A binder for this site on the DUF1367 family protein has to handle grease and charge together. The helices place leucine, isoleucine and phenylalanine beside acidic side chains, the strands add further nonpolar surface, and the neighbouring loops are rich in lysine and arginine. Covering the nonpolar groups risks burying a charge without a partner.

Target sequence: MGLTFPRNPKFHRRFFALLDVGFDAWEPNRKRKSYKGREMVKNRDQFREDVIILAGHYEQTFDLKGRMVIRAKSIKFARMDDVQFERLYQDVIAVLLREVCVHYKDRAELDDTVDRILGFAS

Starting nanobody: QVQLVESGGGLVQPGGSLRLSCAASRSLSSFFLVGWYRQAPGKERESVASHLKLGGTFYADSVKGRFTISRDNAKNTVYLQMNSLKPEDTAVYYCTTRLYGTTEHSWGQGTQVTVSS

The predicted pose of the binder on its target:
């Protein structure tokens, strides 16, 4: 990421901790545990991008062959205030609770998990 | 893997319309996106239209305004309405989908669309 402005390391760290909680909780192969066979391989970078896109933070672009590609927008953490960041963060929480983190009761439980992880990293 | 079965292809005159259907063997709600690709003889497969789970739709410039993608989650079916067809739309059309957080697509067998004057 080629940013020319100071980054906001607090927002960046919190945001990606949330995505990592989601990735670690995601079990795409759950229904396949009854037999030995080829499992789907989780890809952390693709998961992060997919969640950001589903949270509404995307753009249409084109690859070198002119094919349409949908990509996550770059997130400018250094230019966000607390309100803008909280909105993005809550949009991502909503995606994770709906699509991935089915064992979590509500937003507060997921947010508490992220806070505990950040406490260990602080 | 999900099984995808396309139907609705055929021979049509320029200016005509076709509606392609893609029936999925499991709920579409599990997938990040569903879409249509096409491949003409001697050309690479190209994206035509995509439908994100949350309602976003995207189209190649060459079909924008003429083609409409839609989905029916209750029937696990994706549609491509193709209007104002042109000879350059002639191709095999493939339905595709992908799970969240994976890179592998599932593809159907394809259905031939031929636009001939």
């Amino acid at each position: 990421m080629g940013l020319t402005f100071p980054r906001n390391p607090k927002f960046h760290r919190r945001f990606f901790a949330l995505l990592d909680v989601g990735f670690d909780a995601w079990e795409p192969n759950r229904k396949r545990k009854s037999y030995k066979g080829r499992e789907m391989v989780k890809n952390r970078d693709q998961f992060r991008e997919d969640v950001i896109i589903l949270a509404g933070h995307y753009e249409q672009t084109f690859d070198l062959k002119g094919r349409m590609v949908i990509r996550a927008k770059s997130i400018k953490f250094a230019r966000m205030d607390d309100v803008q960041f909280e909105r993005l963060y809550q949009d991502v929480i909503a995606v994770l609770l709906r699509e991935v983190c089915v064992h979590y009761k509500d937003r507060a439980e997921l947010d508490d998990t992220v806070d505990r992880i950040l406490g260990f990293a602080s | 893997q999900v099984q995808l079965v396309e139907s609705g292809g055929g021979l049509v005159q320029p200016g005509g319309s076709l509606r392609l259907s893609c029936a999925a063997s499991r709920s579409l709600s599990s997938f990040f996106l569903v879409g249509w690709y096409r491949q003409a003889p001697g050309k690479e497969r190209e994206s035509v239209a995509s439908h994100l789970k949350l309602g976003g739709t995207f189209y190649a410039d060459s079909v924008k305004g003429r083609f409409t993608i839609s989905r029916d989650n209750a029937k696990n079916t994706v549609y491509l309405q193709m209007n104002s067809l042109k000879p350059e739309d002639t191709a095999v059309y493939y339905c595709t989908t992908r799970l969240y957080g994976t890179t592998e697509h599932s593809w159907g067998q394809g259905t031939q669309v031929t636009v001939s004057s």

All structures and binding outcomes here come from computation, not measurement. Residues are numbered sequentially along each chain, not by an antibody scheme, and changes always refer to the binder. At the start, the binder's CDR1 and CDR2 cover the target's I53, L54 and Y58, while CDR3 spans the target's W26, M40, N43 and D50. This design is the first running best.

The first variant combines L54->R in CDR2 with L99->Y in CDR3, and its predicted affinity is higher than that of the running best. The binder's leucine 54 rested on the target's L54. Arginine instead forms a salt bridge with target E99, although it also lies against the like-charged target R98. At binder position 99, tyrosine touches target M40 just as leucine did. The salt bridge is a plausible source of the gain, but neither change is tested alone. Both are carried forward.

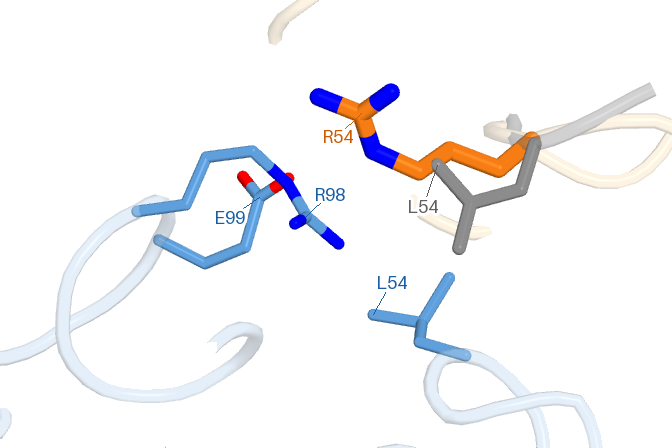
L54->R beside target L54, R98 and E99, with the old side chain gray, the new one orange and target residues blue. These views use one predicted model apiece and draw its polar contacts as dashes; the discussion ignores those that don't recur across predictions.

The expected effect of G101->A on affinity is detrimental. This CDR3 glycine uses its backbone to hydrogen-bond with target D50 and with the backbone of target N43. With alanine, no reliable binding pose emerges. Such a close approach may leave little room for a side chain, or may need a backbone conformation that glycine adopts most easily. Glycine stays.

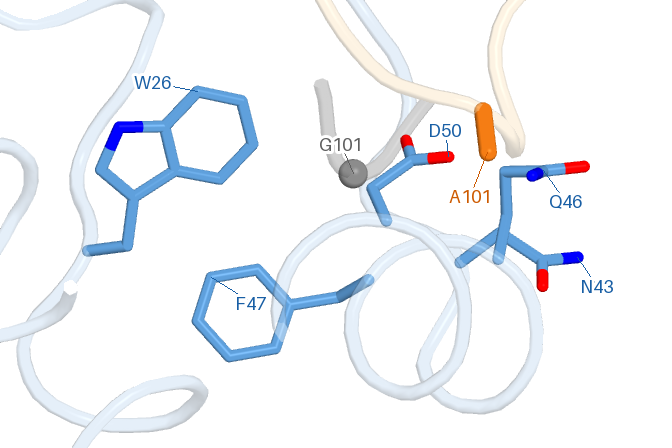
G101->A, overlaid on the earlier pose, with target N43, F47 and D50.

Pairing K53->Y with G101->A is predicted to be unfavorable for binding. Tyrosine cannot reproduce the salt bridge from the binder's K53 to target E99, and the complex is again unresolved. Since the alanine is harmful alone, the tyrosine cannot be judged. Neither is kept.

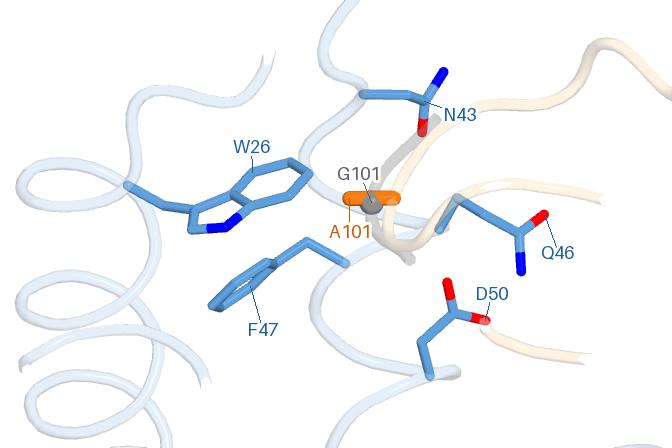
G101->A near target W26, N43 and D50.

In the variant with Y100->R and E104->P, modelled recognition of the target is far poorer. The binder's Y100 lay against target W26, D50 and E99 and hydrogen-bonded to the E99 backbone, while binder E104 had no lasting contact. No dependable pose is found. Arginine may suit this partly nonpolar site badly, or proline may distort CDR3, and both are discarded.

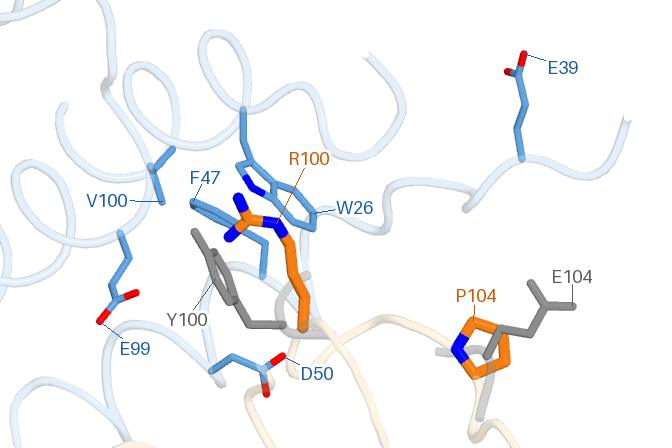
Y100->R and E104->P, overlaid on the earlier pose, with target W26, D50 and E99.

For T102->Y, the computed result is a gain in binding over the running best. Threonine in this CDR3 position reached only target M40. Tyrosine spreads across target W26, K33, M40, V41 and K42 and hydrogen-bonds to E27. Its ring can lie along the hydrocarbon portions of these residues while its hydroxyl serves a polar partner, which probably explains the gain. The binder's S106 and W107 also engage target Y35. The change is retained.

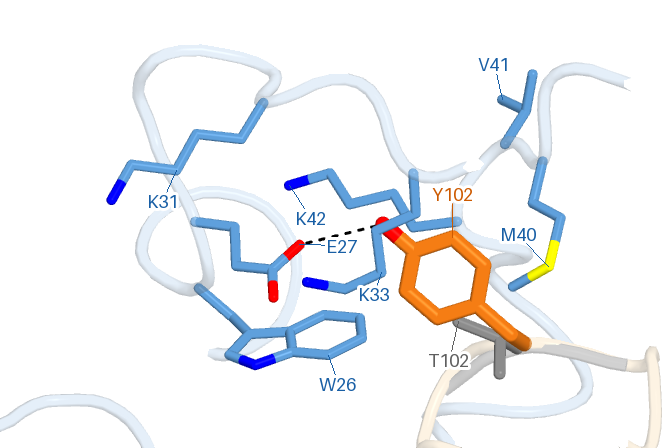
T102->Y among target W26, E27, K33, M40, V41 and K42.

The variant with F58->M and G101->Q appears, by prediction, to have much lower affinity. The binder's F58, in CDR2, covered the strand residues Y58, M68 and I70 of the target. Methionine gives up that flat ring, and glutamine adds bulk at the closely held glycine. With no trustworthy pose, the loss cannot be apportioned, and both are dropped.

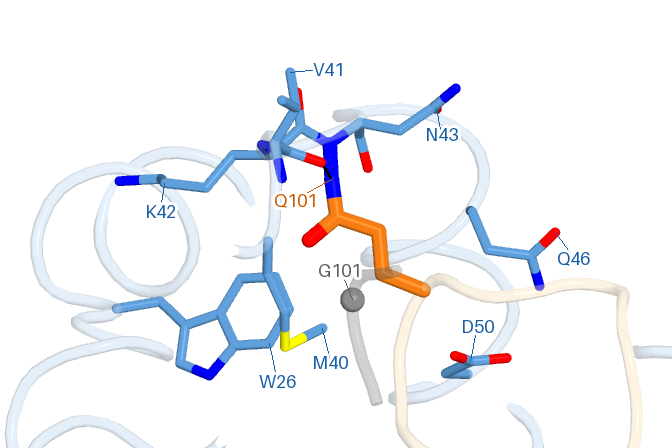
G101->Q near target K42, N43 and D50.

The predicted effect of G101->R with S106->R is strongly detrimental. The binder's G101 bonded to target N43 and D50, and its S106 sat against target Y35. Long cationic side chains near the target's basic loops could bring both crowding and repulsion, though the variant yields no settled pose to confirm this. The running best stands.

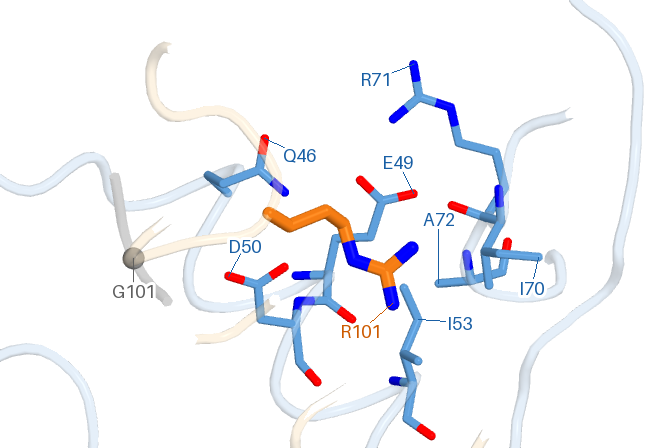
G101->R, overlaid on the earlier pose, with target Q46, E49, D50 and I53.

K53->R with Y102->V is expected to be unfavorable for binding. Arginine preserves the salt bridge to target E99. Valine, however, touches only target M40, as threonine once did, and the contacts of binder S106 and W107 with target Y35 vanish. Losing the tyrosine is the likelier cause, and neither change is adopted.

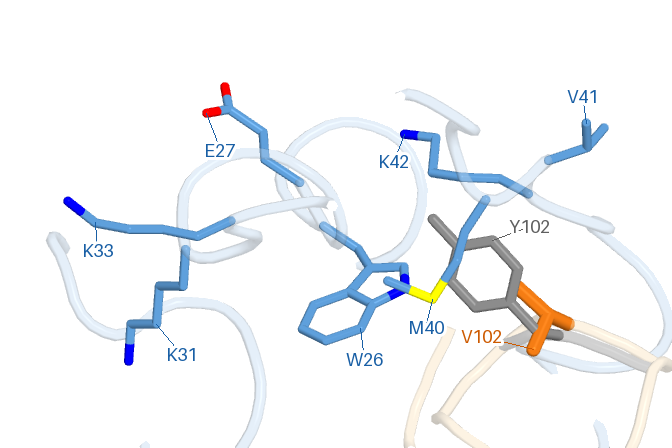
Y102->V among target W26, E27, M40, V41 and K42.

With G55->L and Y100->L, predicted recognition of the target is better. The CDR2 glycine had no persistent contact, whereas leucine fills in against target I53, L54 and Y58. At binder position 100, leucine keeps the tyrosine's contacts with target W26 and F47 but leaves D50 and V100. The binder's Y99 and Y102 shift from target K33 to R32, and Y102 loses its bond to E27. Either leucine may improve the nonpolar fit, and both go forward.

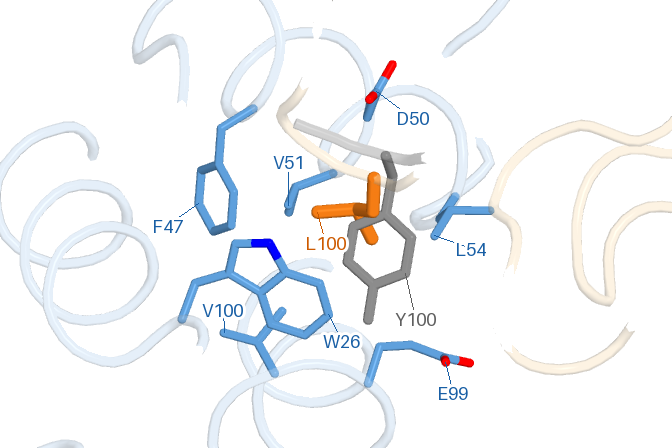
Y100->L with target W26, F47, D50 and V100.

F32->S with G101->N gives a large loss in computed binding. The binder's F32, in CDR1, covered target D50, I53 and L54, a stretch of helix that serine is probably too small to span. Asparagine also displaces the sensitive glycine. No convincing pose results, either change could be responsible, and both are set aside.

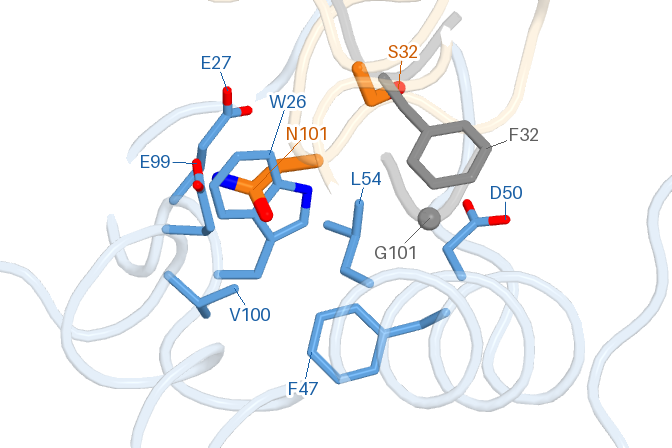
G101->N and F32->S, overlaid on the earlier pose, with target F47, D50 and L54.

The variant with F32->Y and Y59->F has a higher predicted affinity than the running best. The binder's Y32 stays on target D50 and L54 but leaves I53. Position 59 of CDR2 bonds to target Q60 through its backbone with either ring. Elsewhere, binder Y102 regains its bond to target E27, and the backbone of framework R45 bonds to target R67. The local contacts do not explain the gain, but the pair is retained.

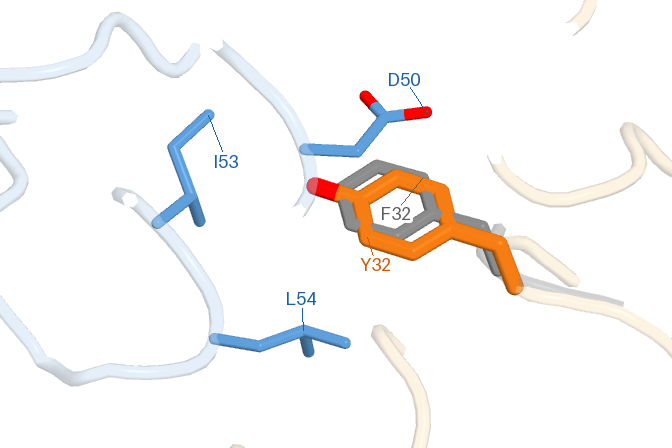
F32->Y beside target D50, I53 and L54.

The modelled effect of F59->Y with Y102->S on affinity is detrimental. The backbone bond from binder position 59 to target Q60 survives. Serine keeps none of the tyrosine's contacts with target E27, R32, V41 or K42, leaving only M40, and binder Y99 and L100 lose hydrogen bonds too. This fits a need for a large side chain at 102, although the reversal at 59 may contribute. Neither is kept.

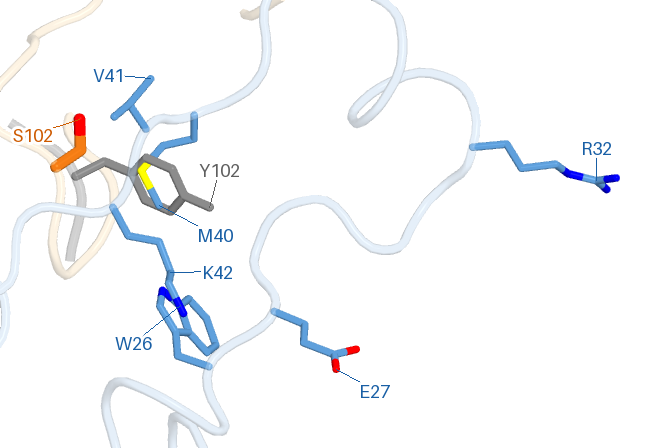
Y102->S among target E27, R32, M40, V41 and K42.

R98->T is predicted to be unfavorable for binding. This CDR3 arginine lay along target Q46 and formed a salt bridge with D50. Threonine, short and neutral, keeps neither contact, and the hydrogen bonds of binder Y99 and Y102 also lapse. The arginine likely both compensates the acidic helix and steadies the loop, and it remains.

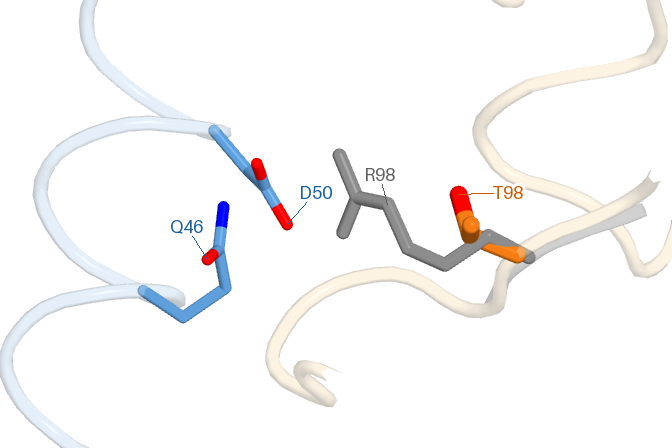
R98->T beside target Q46 and D50.

In the L100->W variant, computed recognition is far poorer. Leucine sat against target W26, F47 and V100. Tryptophan leaves F47 and reaches target V51, L54, V95 and E99, while binder Y102 loses its hold on target E27 and R32. The bulky indole seems to win its new contacts by displacing the rest of the loop, so wider contact need not mean a better fit. Leucine stays.

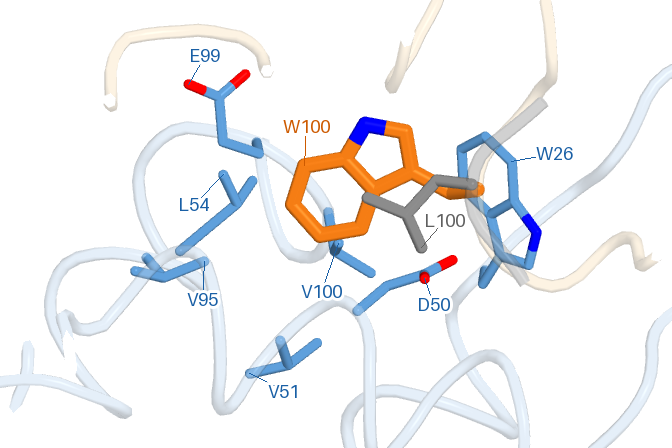
L100->W among target W26, V51, L54, V95, E99 and V100.

For G101->R with S106->D, predicted binding falls far below the running best. Arginine keeps the glycine's backbone bonds but pushes in among target F23, W26 and F47, close to the like-charged K42. Aspartate loses the serine's contact with target Y35, and binder Y99 lets go of target R32. Crowding and repulsion are plausible causes, though the changes are not separated. Both are rejected.

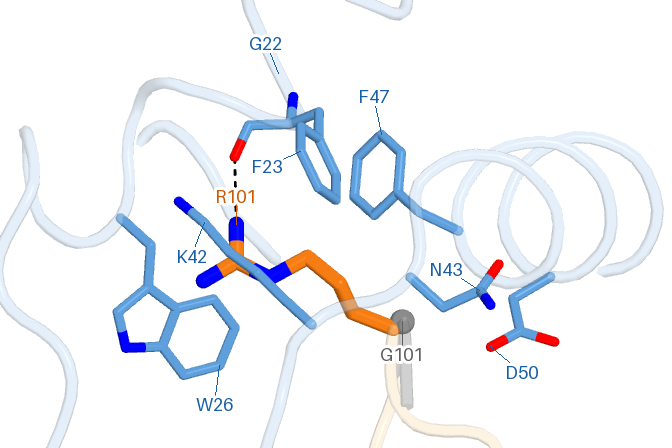
G101->R among target F23, W26, K42, N43, F47 and D50.

The variant with F59->E and G101->Q also has much lower predicted affinity. The backbone bonds at both positions persist. Glutamine now presses on target K42 and F47, while binder L100 slips off target W26 and Y102 off R32. Even a neutral side chain at 101 may unseat its neighbours, although the glutamate could share the blame. The running best is unchanged.

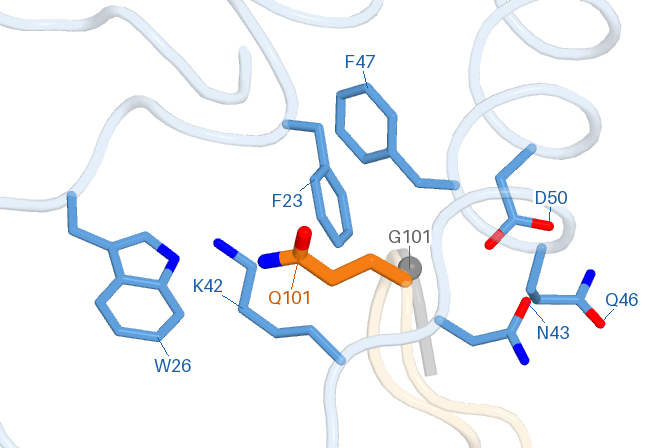
G101->Q near target K42, N43, F47 and D50.

The expected effect of Y32->L on affinity is detrimental. Leucine touches target D50 and L54 as tyrosine did, so the local contacts offer little explanation. Farther away, binder Y102 loses target E27 and binder S106 loses Y35, suggesting that a ring here helps to seat the nanobody. Tyrosine is kept.

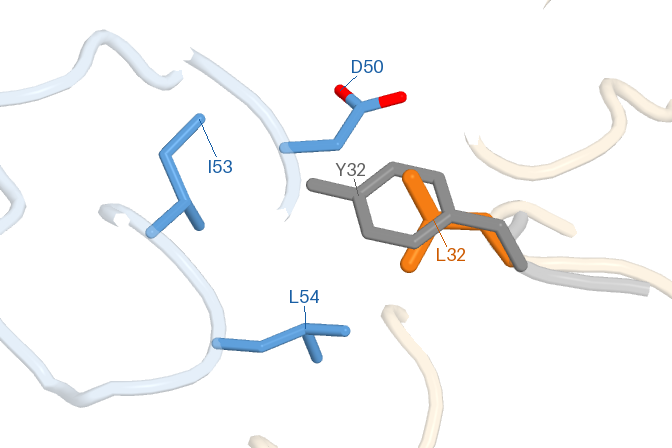
Y32->L beside target D50, I53 and L54.

Y99->A is predicted to be roughly neutral for binding. Alanine still touches target R32 but lacks the tyrosine's hydrogen bond to it, and the bond from binder R45 to target R67 also disappears. These bonds apparently contribute little. With no clear gain, the change is not adopted.

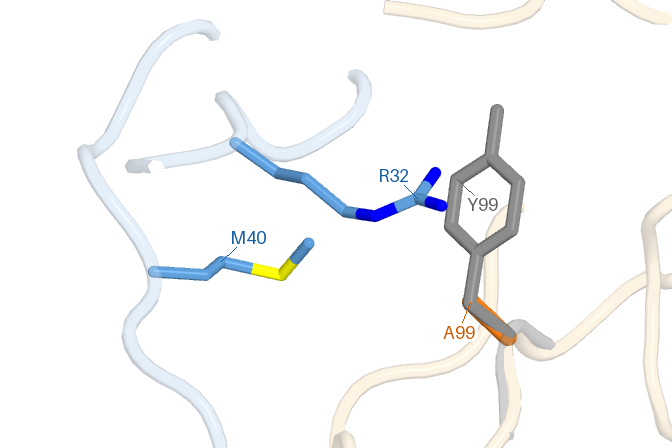
Y99->A beside target R32 and M40.

The best design overall carries F32->Y, L54->R, G55->L, Y59->F, L99->Y, Y100->L and T102->Y. It has a confidently modelled interface and is predicted to bind far better than the starting nanobody.

Final sequence: QVQLVESGGGLVQPGGSLRLSCAASRSLSSFYLVGWYRQAPGKERESVASHLKRLGTFFADSVKGRFTISRDNAKNTVYLQMNSLKPEDTAVYYCTTRYLGYTEHSWGQGTQVTVSS

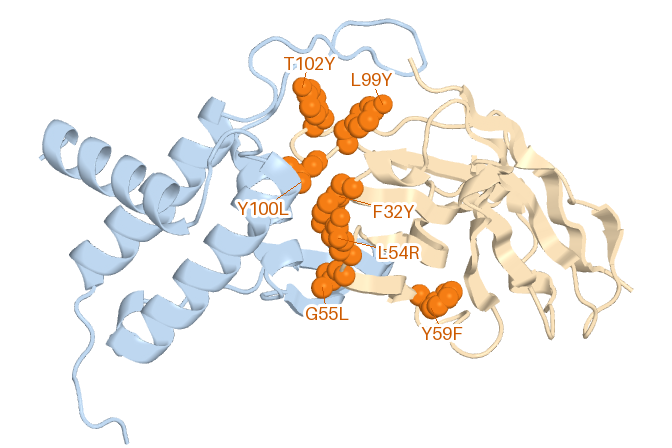
The final complex, with the target pale blue, the binder pale orange and side chains that differ from the start as orange spheres.

The predictions favor a closely fitted CDR3. Single changes support binder R98 against target D50, glycine at 101 for the backbone approach to target N43 and D50, and tyrosine at 102 across the target loop around M40. Position 100 suits leucine against target W26 and F47, whereas 99 can do without its ring. In CDR1, position 32 favors an aromatic residue over the target helix. Less certainly, since these were changed only in pairs, CDR2 suits cations at 53 and 54 facing target E99, and nonpolar side chains at 55 and 58 over the target's I53, Y58 and I70. The modelled outcomes argue against adding a side chain at 101, placing tryptophan at 100, shrinking 102 or removing the arginine at 98.